# Mutational analysis of a nanobody designed against 6-carboxy-5,6,7,8-tetrahydropterin synthase

The target was 6-carboxy-5,6,7,8-tetrahydropterin synthase from Eubacteriales.

Target sequence: MYRLTVIKRFAAAHRLVNYQGQCARLHGHTWTVEVSVGGEKLDSCGMLIDFRALKELVGKIVGELDHSYLNDLHPFNELNFNPTAENLARHIFYKLKSLLPPDLTMSEVRVWESPDVCASYREDVIP

Starting nanobody (VHH), numbered sequentially along the chain: ELQLVESGGGLVQAGGSLTVSCAASGRTISTFVLGWSRQAPGKERELVAVILLPDQANYADTVKGRFTISRDNAKNTLYLQMNSLKPEDTAMYYCAARNFFSKNWDYWGQGTQVTVSG

Folding the sequences together gives this model.
Amino acid sequence: MYRLTVIKRFAAAHRLVNYQGQCARLHGHTWTVEVSVGGEKLDSCGMLIDFRALKELVGKIVGELDHSYLNDLHPFNELNFNPTAENLARHIFYKLKSLLPPDLTMSEVRVWESPDVCASYREDVIP
Amino acid sequence: ELQLVESGGGLVQAGGSLTVSCAASGRTISTFVLGWSRQAPGKERELVAVILLPDQANYADTVKGRFTISRDNAKNTLYLQMNSLKPEDTAMYYCAARNFFSKNWDYWGQGTQVTVSG
């Protein structure tokens, strides 16, 4: 099983509704997103997928978040759904899963709200 | 073509419970974002519950803690369990679906009436 990883950044503001603390106020971050995909079958050039193609897929998703107020974006604009690092990681995971070629699988999405804190999402929960 | 049909509405006393169901046909619901909206007479339709992929549920503040959205992919059916019902919950209840990428709710049922008396 091979794993490929792509890292992208975006700048966006958010706030946490129904929350007691400083995060309830509008504030912004430079978010770092790490996307990992897996697969077993290499092409004739020995690649699982061209990194340029993977970066383009990730860039498309991340670009929709860039320079925005996350609370106004779907799905965070429904029912005051807080755009936490956890919810961003899950959102990005399923958007990419729907675009991924059938012989590749989503492995993990990690989202850094700052350089020192990260939330991650994967479907296979290890107890 | 996805089609949605609600059932299970009726008259219930305040404080009671009711489950409404939404049977889907034509396509499987497993890849859709699903939700319940309601509309009281003379009021705007409001989204009360949504279930995001894979199973993240979220609720309007007015129903949080009383309503539970769920789905059964094997039966191709969406549910809304409503507990501790109040007269202000009286409305026509609609199930809705959207494709993962869609910003709009493109599929709607015809609704089932829930009336809470007392």

All structures and binding effects described here were computed rather than measured, and would have to be confirmed by experiment.

## 1. Leu52 to His

Binder Leu52, in CDR2, was mutated to His. The leucine had no assignable contacts, because the starting nanobody could not be placed reliably on the target. The mutant was predicted to bind better and became the working design. His52 lay against target Pro75 and Phe81, suggesting that its flat ring suited this loop surface.

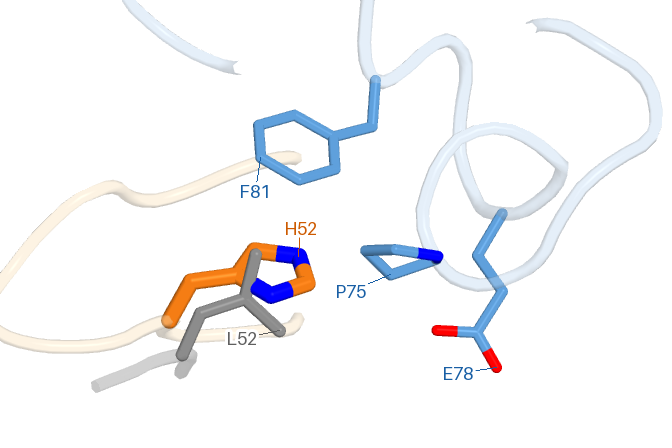
Leu52 to His near target Pro75, Glu78 and Phe81, with the old side chain in gray, the new one in orange and target residues in blue. Throughout, dashed lines are the polar contacts of just the one model drawn; some don't hold up in repeat predictions, and the text doesn't count them.

## 2. Leu53 to Pro and Arg98 to Asp

Binder Leu53 (CDR2) had touched target Tyr94 and made a backbone hydrogen bond to Arg90. Binder Arg98 (CDR3) had hydrogen-bonded to target His74 and formed a salt bridge with Glu78. The double mutant was expected to be a much stronger binder, and both mutations were carried forward.

In a shifted pose, Pro53 kept the leucine's contacts, while Asp98 still bonded to target His74 but paired with Lys95. An acid near that lysine and a stiffer CDR2 may both have contributed, although their effects were not separated.

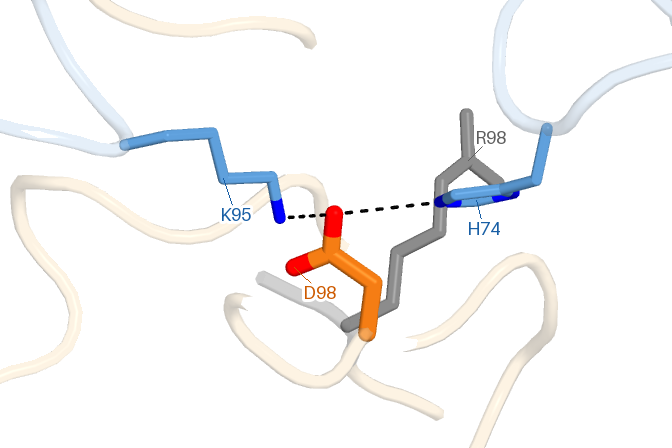
Arg98 to Asp beside target His74 and Lys95, with the previous binder superimposed on the new pose.

## 3. Thr31 to Phe and Pro53 to Glu

Binder Thr31 (CDR1) had rested against target Tyr94, Lys97 and Ser98, and binder Pro53 had engaged target Arg90 and Tyr94. The predicted effect of replacing both was strongly negative, and the pair was discarded. Glu53 preserved the proline's contacts, but Phe31 and binder Pro54 lost target Tyr94. Poorer coverage of this aromatic ring was a plausible cause.

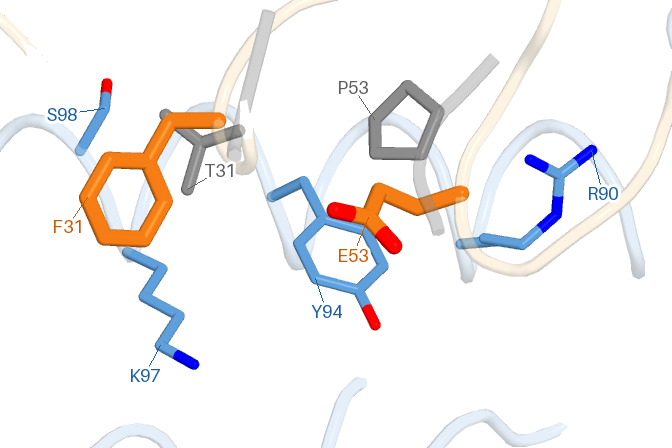
Thr31 to Phe and Pro53 to Glu, with target Arg90, Tyr94, Lys97 and Ser98.

## 4. Thr31 to Asn

Binder Thr31, which spanned target Tyr94, Lys97 and Ser98, was next mutated alone. Asparagine was expected to hurt binding, so threonine stayed. Asn31 reached target Tyr94 and Lys97 but not Ser98, and CDR3 contacts also rearranged. The compact, branched threonine probably fitted this helix face more closely.

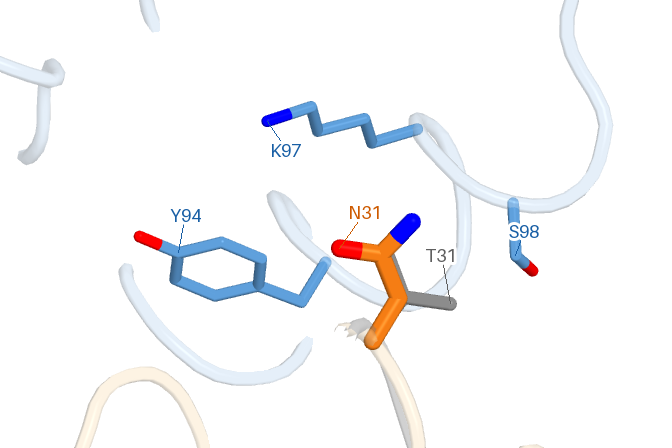
Thr31 to Asn beside target Tyr94, Lys97 and Ser98.

## 5. His52 to Leu and Pro53 to Gly

Binder His52 had contacted target Pro75 and Phe81, while its neighbor Pro53 had met target Arg90 and Tyr94. This variant was predicted to bind far worse and was dropped. Leu52 kept the histidine's partners and added target His91, but Gly53 only grazed the proline's. Losing the proline's surface and rigidity may have loosened CDR2, though the leucine could also have been responsible.

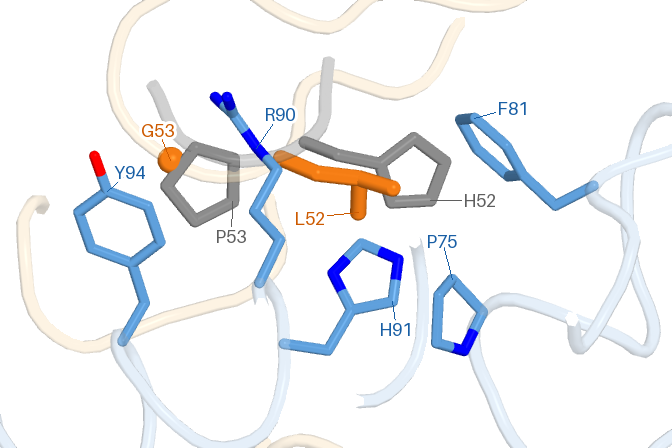
His52 to Leu and Pro53 to Gly, with target Pro75, Phe81, Arg90, His91 and Tyr94.

## 6. Asn58 to Trp

Binder Asn58 (CDR2) had hydrogen-bonded to the backbone of target Leu79. Tryptophan was predicted to be damaging and was not adopted. Trp58 leaned on target Phe81 instead, and the salt bridge from binder Asp98 to target Lys95 disappeared. The added aromatic packing apparently did not repay the lost polar interactions.

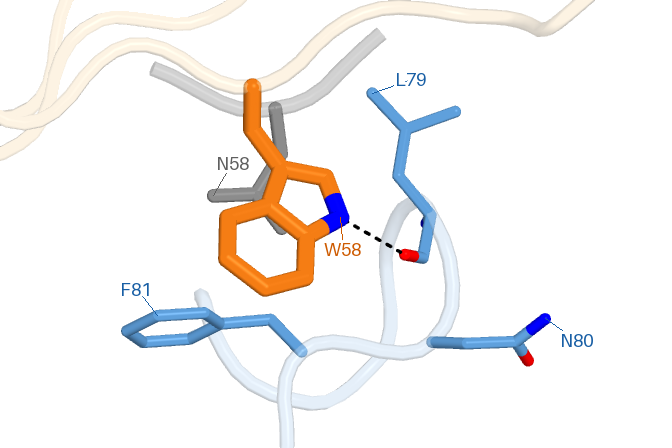
Asn58 to Trp near target Leu79, Asn80 and Phe81.

## 7. Val50 to Ile and Ser102 to His

Binder Val50 (CDR2) had touched target Leu79, and binder Ser102 (CDR3) had only brushed target His74. Predicted binding was essentially unchanged, and the working design stayed as it was. Ile50 added target Glu78, while His102 met target Glu64 and bonded to His74 backbone to backbone. These gains may have been offset by contacts lost at binder Phe100 and Phe101.

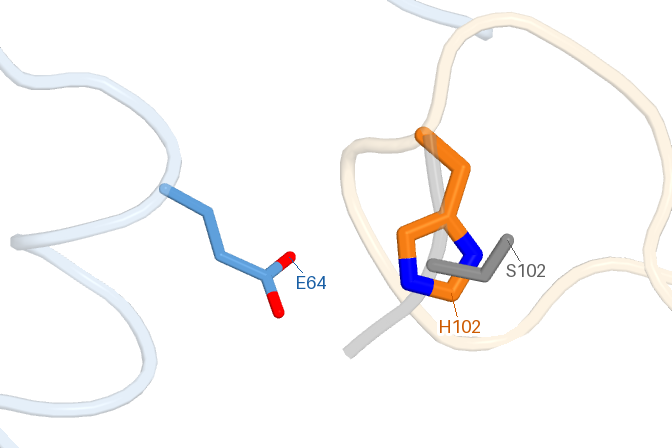
Ser102 to His beside target Glu64.

## 8. Pro53 to Phe and Phe100 to Pro

Binder Pro53 had engaged target Arg90 and Tyr94, and binder Phe100 (CDR3) had covered target Ser98 and Leu99. The mutant was expected to be a much weaker binder and was set aside. Phe53 retained the same partners, whereas Pro100 exchanged target Leu99 for Lys95. Binder Thr31 and Pro54 both left target Tyr94. Removing a proline from one loop and adding one to another could have distorted either.

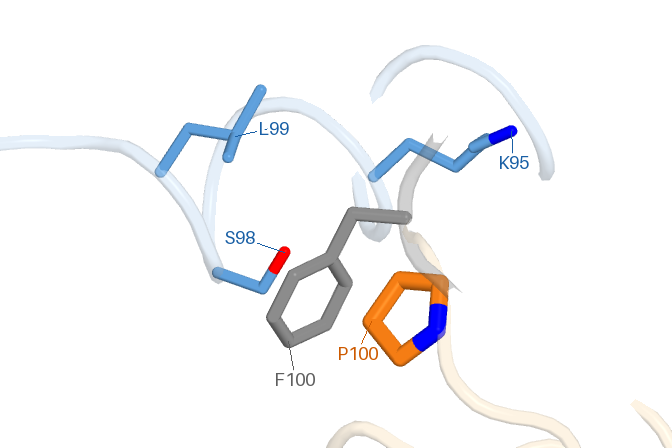
Phe100 to Pro near target Lys95, Ser98 and Leu99.

## 9. His52 to Trp and Asp98 to Trp

Binder His52 had sat against target Pro75 and Phe81, and binder Asp98 had linked target His74 and Lys95. Introducing both tryptophans was predicted to be highly damaging, and neither was kept. No reliable pose emerged, so contacts could not explain the result. Crowding and loss of the acidic charge were both possible causes.

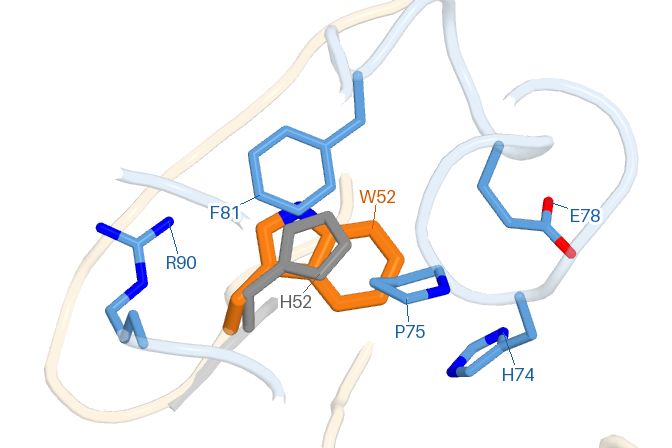
His52 to Trp, with target His74, Pro75, Glu78, Phe81 and Arg90.

## 10. Gln56 to Phe

Binder Gln56 (CDR2) had touched target Phe81 and Arg90, hydrogen-bonding to the latter. The mutant was predicted to bind worse, and glutamine was retained. Phe56 contacted only target Phe81. Its ring could not replace the amide as a hydrogen-bond acceptor for the arginine, which probably explained the decline.

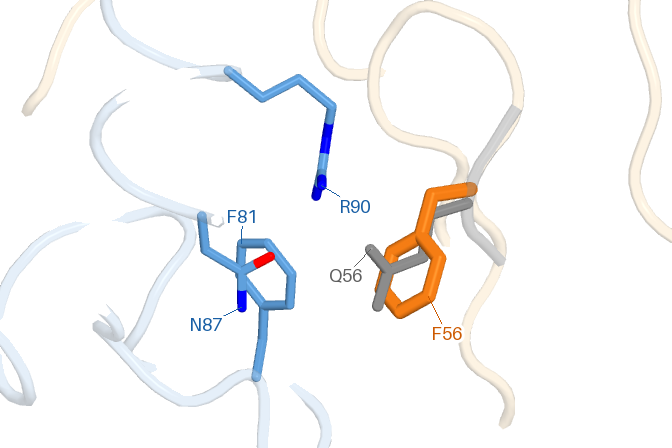
Gln56 to Phe near target Phe81, Asn87 and Arg90.

## 11. Arg27 to Leu

Binder Arg27 (CDR1) had made only glancing contact with target Ser98. Leucine was predicted to be tolerated, with no clear gain, and was not carried forward. Leu27 had no persistent partner on the target, suggesting that this peripheral position contributed little at this stage.

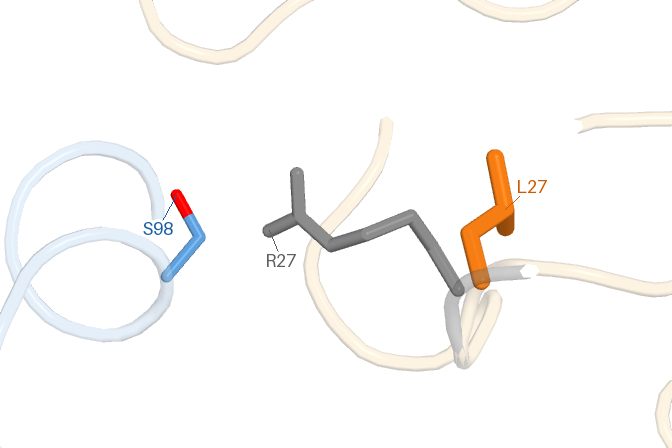
Arg27 to Leu, with target Ser98.

## 12. Asn99 to Gln and Lys103 to Pro

In the binder's CDR3, Asn99 had made a backbone hydrogen bond to target Lys95, and Lys103 had lain against target Leu73. Together the mutations were expected to help, and both entered the working design.

Gln99 hydrogen-bonded to target Ser98, while Pro103 kept target Leu73 and gained a backbone hydrogen bond to Asn77. Binder His52 also acquired a hydrogen bond to target His91, although binder Asn58 lost its bond to target Leu79. A longer amide and a more constrained loop may have improved the fit, but neither mutation was tested alone.

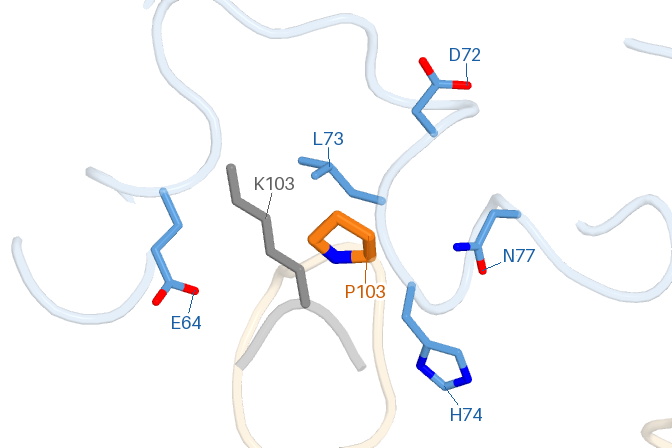
Lys103 to Pro, with target Glu64, Asp72, Leu73, His74 and Asn77.

## 13. Thr31 to His and Val33 to Ile

In the binder's CDR1, Thr31 had contacted target Tyr94, Lys97 and Ser98, and Val33 had contacted target His74 and Pro75. The predicted effect was negative, so the pair was rejected. His31 lost target Ser98, as Asn31 had, and Ile33 traded target His74 for His91. Either larger side chain may have fitted less well.

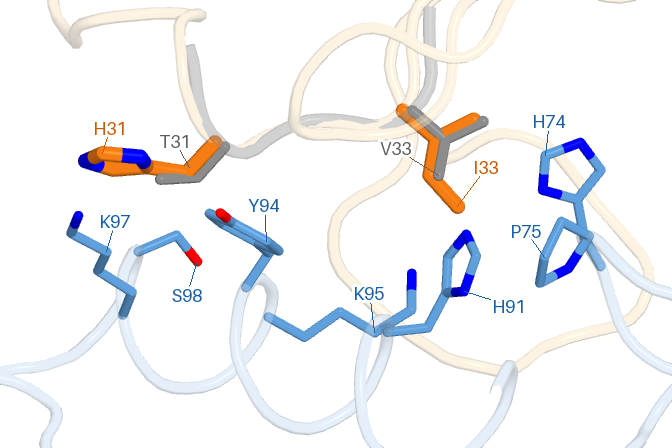
Thr31 to His and Val33 to Ile, with target His74, Pro75, His91, Tyr94, Lys95, Lys97 and Ser98.

## 14. His52 to Leu and Phe101 to Gly

Binder His52 had touched target Pro75 and Phe81 and hydrogen-bonded to His91. Binder Phe101 (CDR3) had nestled among target Ile61, Leu65, Pro75, Phe76, His91, Ile92 and Lys95, with a backbone hydrogen bond to Glu64. The combination was expected to hurt binding severely and was discarded.

Leu52 lost target His91, and Gly101 merely skimmed target Leu73 and His74. Emptying a largely hydrophobic pocket was probably costly, although this step did not isolate that effect.

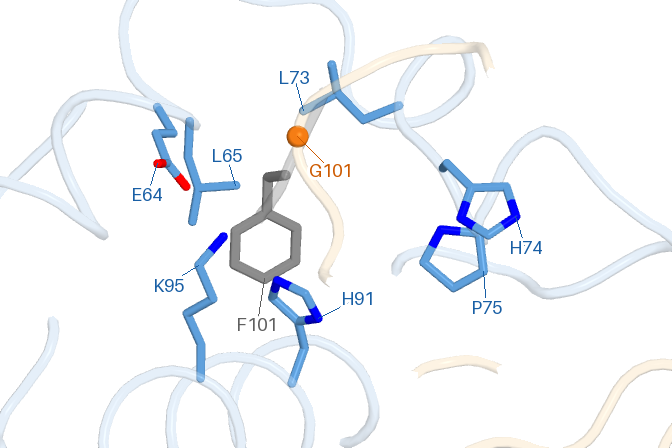
Phe101 to Gly, with target Glu64, Leu65, Leu73, His74, Pro75, His91 and Lys95.

## 15. Thr31 to Val and His52 to Asp

Binder Thr31 had lain along target Tyr94, Lys97 and Ser98, and binder His52 against target Pro75, Phe81 and His91. A much weaker binder was expected from these mutations, and neither was retained. Val31 lost target Tyr94. Asp52 lost target Pro75 but still bonded to His91 and formed a salt bridge with Arg90, while binder Asp98 lost its bridge to target Lys95. The new charge pair seemingly could not compensate for these losses.

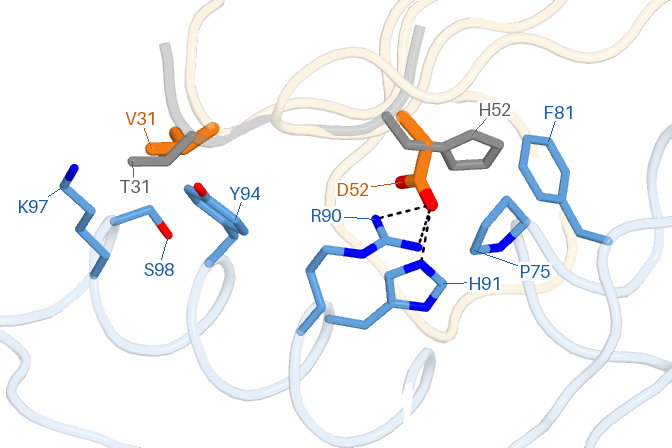
Thr31 to Val and His52 to Asp, with target Pro75, Phe81, Arg90, His91, Tyr94, Lys97 and Ser98.

## 16. Phe101 to His

Binder Phe101, which filled the pocket around target Ile61, Leu65, Phe76 and Ile92, was mutated alone. The histidine variant was predicted to bind far worse and was dropped. His101 touched only target Lys60, and binder His52 lost target His91. The smaller, more polar ring was probably a poor match for the pocket's nonpolar lining.

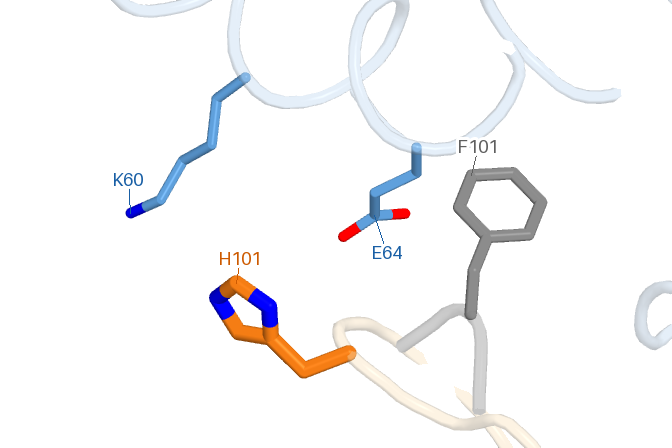
Phe101 to His near target Lys60 and Glu64, with the previous binder superimposed on the new pose.

## 17. Gln56 to Leu

Binder Gln56 had maintained its hydrogen bond to target Arg90. Leucine had a negative predicted effect, leaving the working design unchanged. Like Phe56 earlier, Leu56 rested on target Phe81 and gave up the arginine. Contacts were also lost in CDR1 and CDR3, but the shared result suggested that the hydrogen bond was worth more than nonpolar contact here.

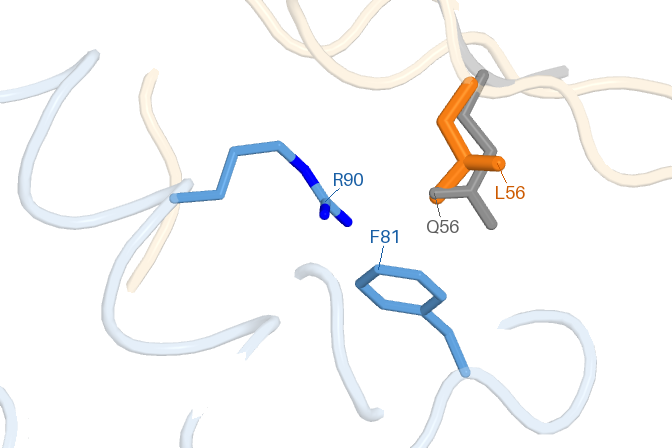
Gln56 to Leu beside target Phe81 and Arg90.

## 18. Phe101 to Tyr

Binder Phe101 had occupied the hydrophobic pocket, where its partners included target His91. Tyrosine was expected to give a weaker binder and was not adopted. Tyr101 stayed in the pocket, but lost target His91 and pressed against Glu64. Binder Gln99 exchanged its bond to target Ser98 for a backbone bond to Lys95. The added hydroxyl probably suited this nonpolar site poorly, though the predicted penalty was smaller than for histidine.

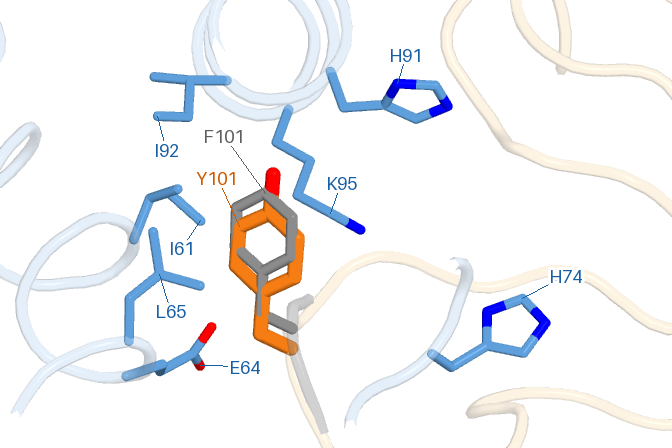
Phe101 to Tyr, with target Ile61, Glu64, Leu65, His74, His91, Ile92 and Lys95.

## Final design and target preferences

The best design was that of step 12, which was predicted to bind far better than the starting nanobody and had a confidently modelled interface. It carried Leu52 to His, Leu53 to Pro, Arg98 to Asp, Asn99 to Gln and Lys103 to Pro.

Final sequence: ELQLVESGGGLVQAGGSLTVSCAASGRTISTFVLGWSRQAPGKERELVAVIHPPDQANYADTVKGRFTISRDNAKNTLYLQMNSLKPEDTAMYYCAADQFFSPNWDYWGQGTQVTVSG

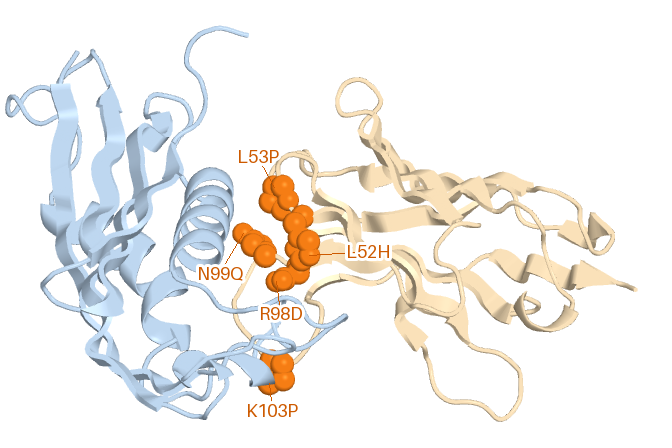
The final complex, with the target in pale blue, the binder in pale orange and side chains that differ from the start as orange spheres.

The predictions favored a nonpolar aromatic ring at binder position 101, filling the pocket around target Ile61, Leu65, Phe76 and Ile92. In CDR2, they favored histidine at 52, combining packing against target Pro75 and Phe81 with a hydrogen bond to His91, and an amide at 56 for target Arg90. In CDR1, a small threonine at 31 best spanned target Tyr94, Lys97 and Ser98. Paired mutations also supported an acid at binder position 98 for target His74 and Lys95, glutamine at 99 for target Ser98, and prolines at 53 and 103, beside target Tyr94 and Leu73 respectively.

The predictions disfavored polar rings at binder position 101, hydrophobic replacements at 56, tryptophan at 58 and, mostly in combination with other mutations, larger residues at 31 or any replacement of His52 or Pro53.